A protein that binds a surface of mixed character has to cover nonpolar side chains without stranding the charged groups beside them. That was the problem posed by this site on an oxidoreductase from Gammaproteobacteria, where aromatic and aliphatic residues lay among arginines and aspartates. Every structure and outcome described here was a computational prediction, and none was measured in a laboratory.

Target sequence: MDNTISIINGAAHYDPNDHWQLVLDDEVIPEGINAVVSWVRWQQCASDRARAKNYYGVVLAPDDDPAILVNELAKIPLIALQFPSFRDGRAYSQATVLRTRYHFQGDLRAVGDVLRDQLSLMRHCGFSSFKVREDKPVCDALKGLEVFDKIYARSVTHPQPRFRRSATGDN

Starting minibinder sequence: MERLSREEIRERVREILREAIRRVRETDDPDEVLEVMFDMRSKIVELVPEDDSDFFSDLMLEARAELIEAHEEAVAERARQ

Computed backbone of the complex, before any changes:
Amino acid sequence: MDNTISIINGAAHYDPNDHWQLVLDDEVIPEGINAVVSWVRWQQCASDRARAKNYYGVVLAPDDDPAILVNELAKIPLIALQFPSFRDGRAYSQATVLRTRYHFQGDLRAVGDVLRDQLSLMRHCGFSSFKVREDKPVCDALKGLEVFDKIYARSVTHPQPRFRRSATGDN
Amino acid sequence: MERLSREEIRERVREILREAIRRVRETDDPDEVLEVMFDMRSKIVELVPEDDSDFFSDLMLEARAELIEAHEEAVAERARQ
Repeated sequence: MDNTISIINGAAHYDPNDHWQLVLDDEVIPEGINAVVSWVRWQQCASDRARAKNYYGVVLAPDDDPAILVNELAKIPLIALQFPSFRDGRAYSQATVLRTRYHFQGDLRAVGDVLRDQLSLMRHCGFSSFKVREDKPVCDALKGLEVFDKIYARSVTHPQPRFRRSATGDN
Repeated sequence: MERLSREEIRERVREILREAIRRVRETDDPDEVLEVMFDMRSKIVELVPEDDSDFFSDLMLEARAELIEAHEEAVAERARQ
């Protein structure tokens, strides 16, 4: 069971109408969905994307360098970053680079082995939506994001998350 | 490779959590609190086998709750001074 949580206007919501679907390179893109595809396929589909009523997003493998997307970032509404295991930390770095170095403004989505405990850390790295792996009610997963809001609501020194501020000494 | 027992993992988590609590009690900066949580998770995840993600998730949620409680207590104490 997939539980999609999205940050909309600064607040976390269960998204029952999520239309984004990962489509493998050897699969036909279904009608009526927003397709998330590899970088190679995204480039190959330029004509289709220009004519389509639905949006195309890009998924990166954990070893992909986000720099490959730089010249097209304004055209990409969603980038999905993969967690092959809850133990894998590479996507956190990809997200941070996309937000702080390249200033990506679109939806940055965590997919794969995504556990409830990770959501606050993922938001700290700049993720804005999450496909949570576990078969638990969405409200339990939303509790993880409450930690993030609670911490920042109390602070007068840093009321906004790091990814919305100018570059600091923190890397 | 070597698999620690759950009780051995809990003992190591207590040590990791103690240091994390010390750090979060000393700051009012929410970025530092989240950085401490990130560091703590990175250490705990190395102790737990990949096939025991439910145990890992339970450990992390418990540790996070204690960390946040300790931070809140320290902030409240400083506000009273």

The binder had 81 residues and faced the target with its second and third helices and nearby loops; all residues numbered 85 or higher below are the target's. Each variant was built from, and compared with, the best design so far, called the baseline.

## Variant 1: positions 30, 41 and 64

Changing Pro30 to Met, Arg41 to Ser and Arg64 to Asp greatly reduced predicted affinity. The variant could not be placed reliably on the target. In the baseline, Pro30 lay against the target's Ile151, Tyr152, Ser155 and His158, while Arg41 bonded to Asp117 and the Phe86 backbone. Serine was probably too short for those bonds, and Asp64 may have repelled Asp117, but the effects could not be separated.

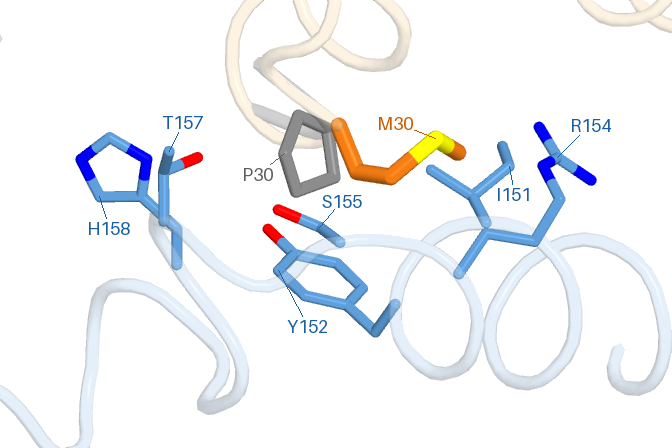
Pro30 to Met, overlaid on the earlier pose near Ile151, Tyr152 and His158, with the old side chain gray, the new orange and target residues blue. The close-ups each come from a single predicted structure, whose polar contacts are dashed; the text follows the consensus of the predictions, so the two can differ.

## Variant 2: positions 28, 30 and 72

The modelled effect of Asp28 to Tyr, Pro30 to Lys and Glu72 to Asp was a large reduction in binding. No dependable binding mode emerged. Asp28 had only grazed the target, whereas Glu72 had formed salt bridges with its Lys150 and Arg154. A shorter acid may have fallen short of them, and lysine was plausibly a poor substitute for the compact, uncharged proline.

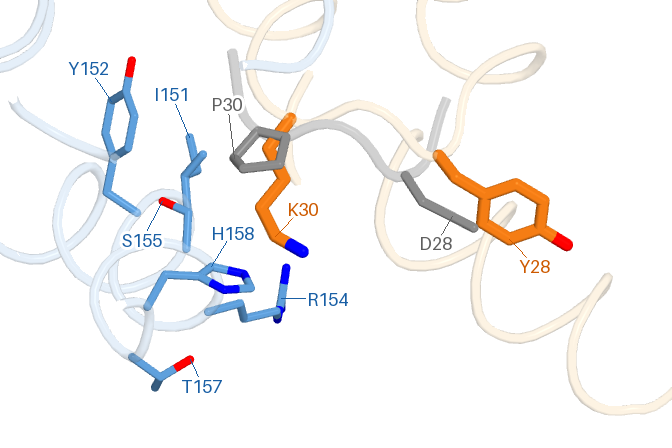
Pro30 to Lys and Asp28 to Tyr, near Tyr152, Ser155 and His158.

## Variant 3: positions 30, 50 and 61

With Pro30 to Ile, Glu50 to Thr and Leu61 to Phe, predicted binding moved sharply downward. The pose was again uncertain. Glu50, in a binder loop, had hydrogen-bonded to the target's Ser85, and Leu61 had rested on Asp117. Isoleucine kept position 30 nonpolar, but lacked the ring with which proline can stiffen the start of a helix.

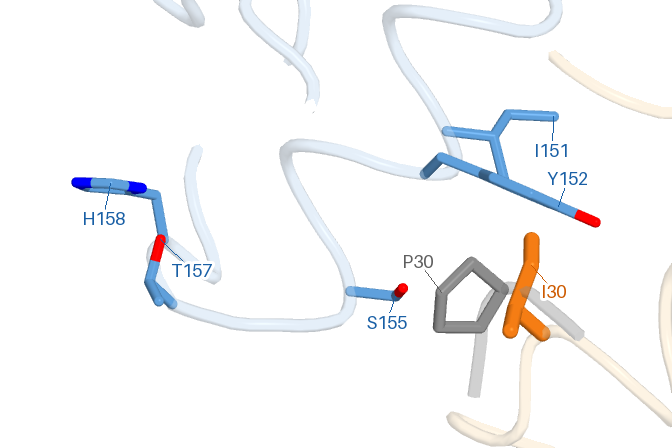
Pro30 to Ile, near Ile151, Tyr152 and His158.

## Variant 4: positions 45, 57 and 61

Changing Val45 to Ile, Ser57 to Asp and Leu61 to Ile enhanced predicted affinity. Ser57, on the third helix, had simply hydrogen-bonded to the target's Arg116. Asp57 formed salt bridges with Arg116 and Lys136 and hydrogen bonds to the backbone of Arg116 and Asp117, a setting well suited to a carboxylate. Ile45 added a backbone hydrogen bond to Arg87, and Ile61 shifted from Asp117 onto Arg116. All three edits entered the baseline.

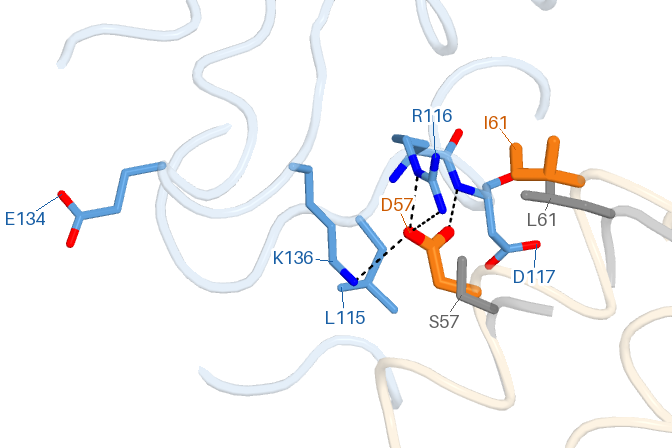
Ser57 to Asp and Leu61 to Ile, near Arg116, Asp117 and Lys136.

## Variant 5: positions 34 and 35

The computed effect of Leu34 to Phe and Glu35 to Asp was an improvement in binding. Leu34, on the second helix, had touched the target's His124, Phe148 and Tyr152. Phenylalanine kept these neighbours and reached Ser120, Leu121 and Ile151, suggesting a better fit to this largely hydrophobic pocket. Asp35 paired with Arg162, where glutamate had found no lasting partner. Either edit could have contributed, and both were retained.

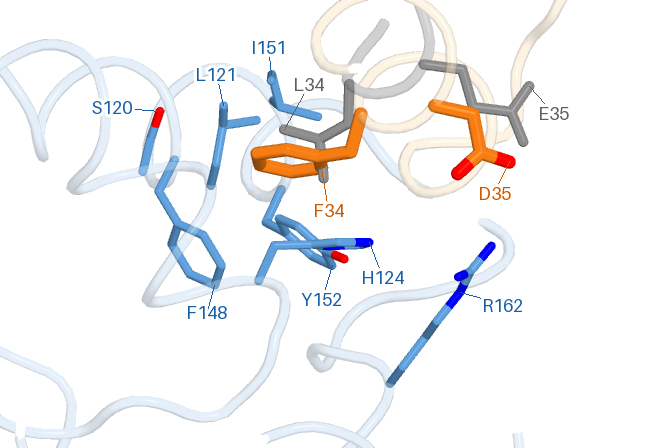
Leu34 to Phe and Glu35 to Asp, near His124, Phe148, Tyr152 and Arg162.

## Variant 6: positions 51 and 71

With Asp51 to Glu and His71 to Asn, predicted binding moved upward. Loop position 51 made no stable contact before or after. Asn71, unlike the histidine, hydrogen-bonded to the target's Arg154, a natural donor for an amide oxygen. The binder's Arg64 meanwhile gave up its salt bridge with Asp117 and bonded to Ser120. The gain may have reflected these new bonds, and both edits were carried forward.

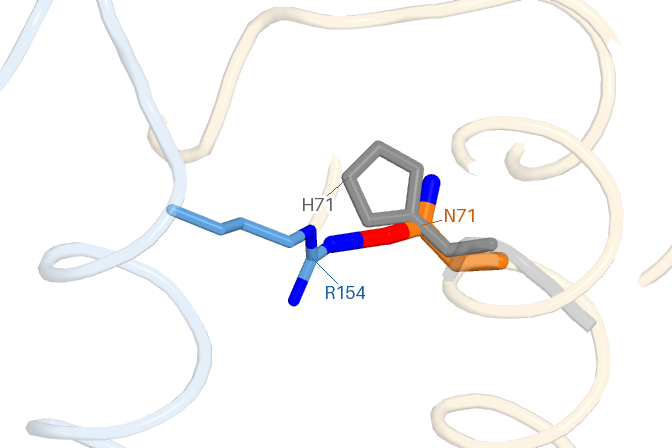
His71 to Asn, beside Arg154.

## Variant 7: positions 31, 34 and 56

Changing Asp31 to Lys, Phe34 to Val and Phe56 to His strongly reduced predicted affinity. Asp31 had bonded to the target's Tyr152, Arg162 and Arg165; lysine, bearing the same charge as the arginines, held none of them. Val34 reached only Phe148 and Tyr152, probably leaving the pocket underfilled. His56 stayed on Phe86 and gained a hydrogen bond to Asp117, which evidently did not compensate.

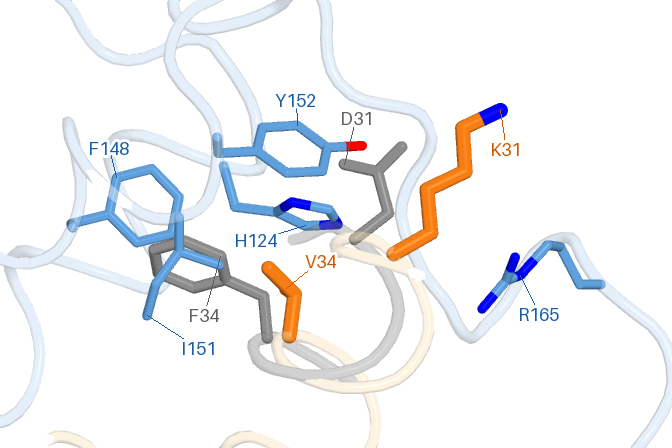
Phe34 to Val and Asp31 to Lys near Phe148, Tyr152 and Arg165, with the old binder overlaid on the new pose.

## Variant 8: positions 35, 56 and 72

Against the baseline, the expected effect of Asp35 to Val, Phe56 to Leu and Glu72 to Gln was a steep reduction in binding. Val35 lost the salt bridge to the target's Arg162. Leu56 still met Phe86, though without an aromatic ring, and position 72 was peripheral before and after. Elsewhere, the binder's Asp54 parted from Arg133, so weaker charge pairing was one possible cause.

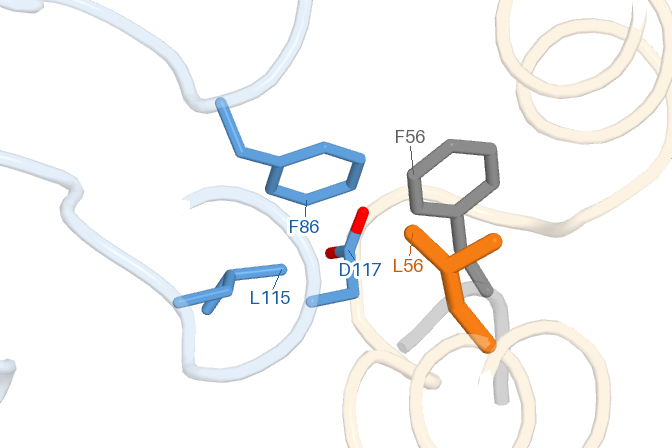
Phe56 to Leu, near Phe86, Leu115 and Asp117.

## Variant 9: positions 41 and 68

With Arg41 to Tyr and Ile68 to Glu, predicted binding fell steeply. No trustworthy pose was obtained. Tyrosine could not supply the positive charge that Arg41 had offered the target's Asp117, and glutamate put a charge where Ile68 had covered the nonpolar Val147 and Ile151. Either change might have sufficed.

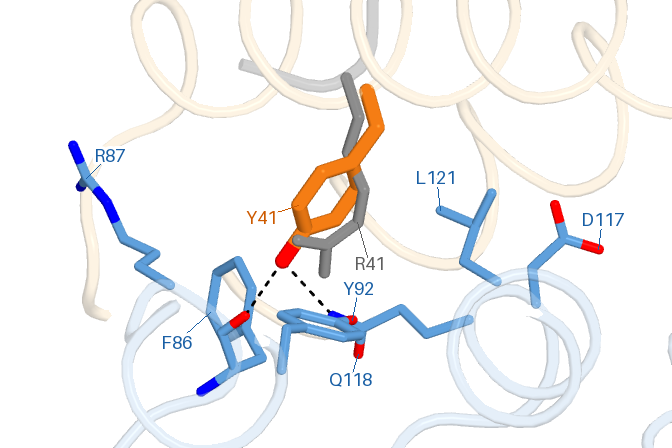
Arg41 to Tyr, near Phe86, Asp117 and Leu121.

## Variant 10: positions 30 and 57

Changing Pro30 to Glu and Asp57 to Ser reduced predicted affinity. Glu30 kept most of the proline's neighbours and hydrogen-bonded to the target's Ser155, but left His158. Ser57 retained only a hydrogen bond to Arg116, giving up the salt bridges. This reversal supported the value of Asp57, although the accompanying edit prevented a clean attribution.

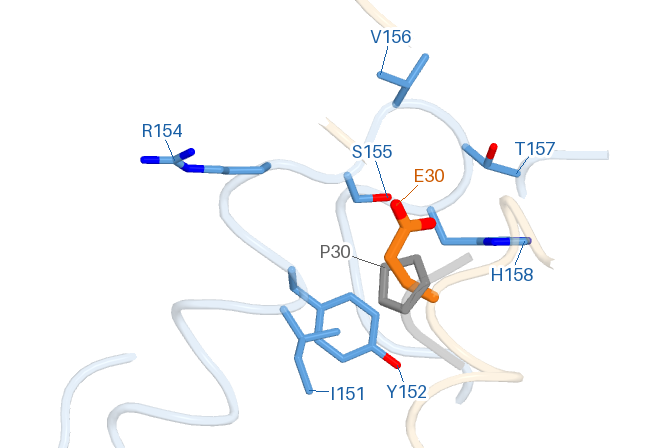
Pro30 to Glu, near Tyr152, Ser155 and His158.

## Variant 11: positions 50 and 58

The modelled effect of Glu50 to Asn and Asp58 to Lys was a large reduction in binding. Asn50 exchanged the hydrogen bond to the target's Ser85 for one to Arg87. Lys58 lost the aspartate's salt bridge with Arg116, and neighbouring Asp57 lost its bond to that arginine's backbone. Both edits removed an acid facing a basic surface, which probably explained the decline.

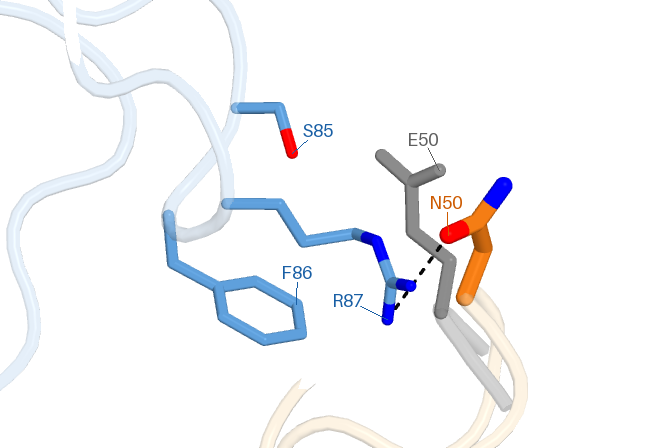
Glu50 to Asn, near Ser85, Phe86 and Arg87.

## Variant 12: positions 29, 34 and 56

With Asp29 to Gly, Phe34 to Val and Phe56 to Asp, predicted binding dropped far below the baseline. The complex could not be modelled with confidence. Asp29 had only brushed the target's His158, so the likelier cause was the loss of both aromatic rings, one from the pocket at Phe148 and one from against Phe86.

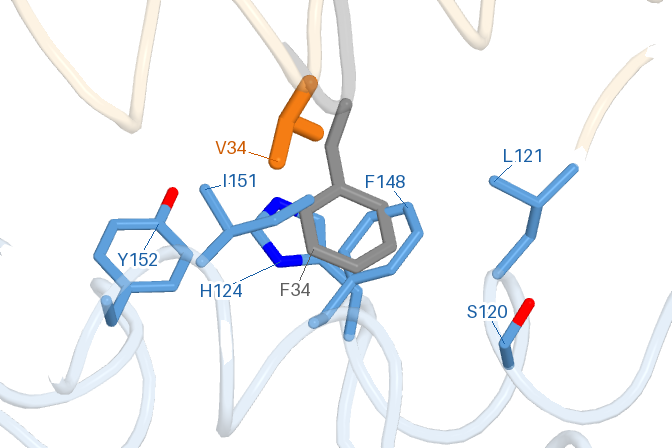
Phe34 to Val, near Leu121, His124, Phe148 and Tyr152.

## Variant 13: positions 31 and 34

Changing Asp31 to Glu and Phe34 to Leu greatly reduced predicted affinity. Glu31 kept the hydrogen bond to the target's Tyr152 but lost the salt bridges to Arg162 and Arg165. Leu34 withdrew from Ser120, Leu121 and His124, and the binder's Phe38 left Tyr92 and Cys125. Both edits were conservative, suggesting that this region demanded particular shapes as well as the appropriate charge and hydrophobicity.

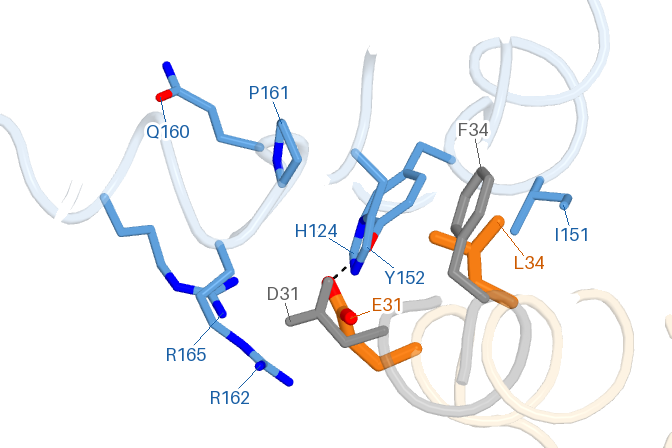
Phe34 to Leu and Asp31 to Glu, near His124, Tyr152, Arg162 and Arg165.

## Variant 14: positions 49 and 50

The computed effect of Pro49 to Lys and Glu50 to Val was a large loss of binding. Position 49 remained at the fringe of the target's Arg87. Val50 still lay against that arginine but could not hydrogen-bond to Ser85. The local changes seemed small for such a loss; a more flexible, more positive loop may have contributed.

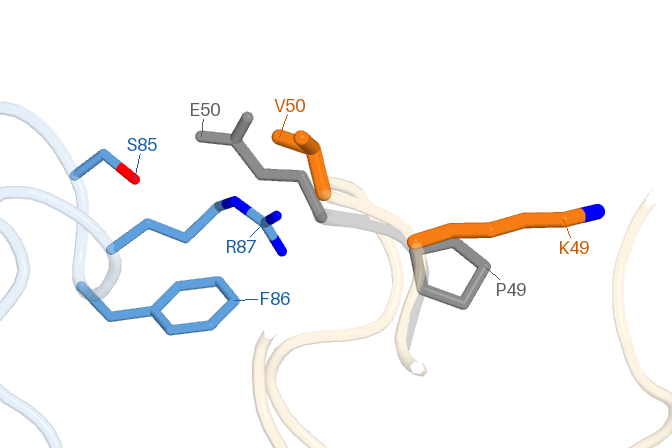
Glu50 to Val and Pro49 to Lys, near Ser85 and Arg87.

## Variant 15: positions 24, 64 and 68

With Val24 to Ala, Arg64 to Ile and Ile68 to Ala, predicted binding rose. Position 24, on the first helix, had no steady contact in either form. Ile64 gave up the arginine's hydrogen bond to the target's Ser120 and lay against Asp117 and Val147. Ala68 kept Ile151 but released Val147, while the binder's Val33 reached Ile151 and Glu72 paired with Arg154. Smaller nonpolar side chains may have let the helices settle more closely. All three edits were kept.

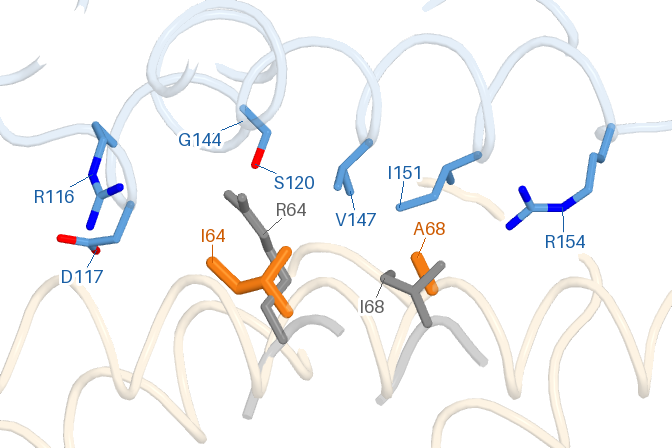
Arg64 to Ile and Ile68 to Ala, near Asp117, Val147 and Ile151.

## Variant 16: positions 41 and 60

Changing Arg41 to Tyr and Met60 to Lys sharply reduced predicted affinity. Tyr41 hydrogen-bonded to the target's Asp117 and touched Gln118 and Leu121, but lost the salt bridge and the bond to the Phe86 backbone. Lys60 rested on Asp117 as methionine had, without forming a replacement salt bridge. The binder's Phe56 also left Phe86. The arginine's dual role was apparently hard to replace, though it was never edited alone.

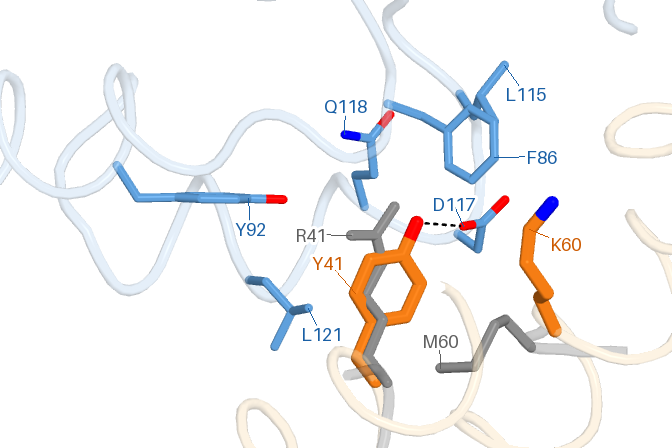
Arg41 to Tyr and Met60 to Lys, near Phe86, Asp117 and Leu121.

## The final design and the preferences of the site

Variant 15 was the best design overall, combining its own edits with those of variants 4, 5 and 6. Its interface was modelled with confidence, and its predicted binding was far better than that of the starting design.

Final sequence: MERLSREEIRERVREILREAIRRARETDDPDEVFDVMFDMRSKIIELVPEEDSDFFDDLMIEAIAELAEANEEAVAERARQ

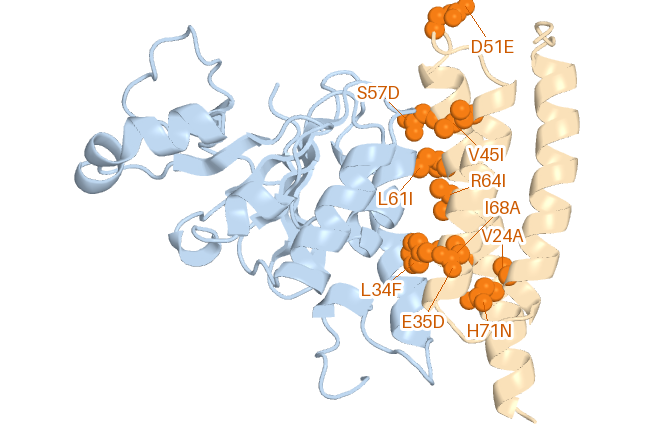
The final complex, with the target pale blue, the binder pale orange and side chains differing from the start as orange spheres.

Because edits always came in groups, preferences at single positions remained inferences. On the second helix, the predictions favored Pro30 against the target's Tyr152 and His158, a short acid at 31 facing Arg165, a large aromatic at 34 in the pocket of Leu121, His124 and Phe148, and Arg41 linking Asp117 to the Phe86 backbone. They favored Glu50 beside Ser85 and Arg87, Phe56 against Phe86, and aspartates at 57 and 58 facing the basic patch around Arg116. Modest nonpolar side chains at 64 and 68 suited Val147 and Ile151. The case for Asp35 and Asn71 was weaker, since their bonds were not seen in the final model.

The predictions disfavored replacing Pro30 or Arg41, shrinking Phe34, removing the acids at 31, 50, 57 or 58, and placing a charge at 56 or 68.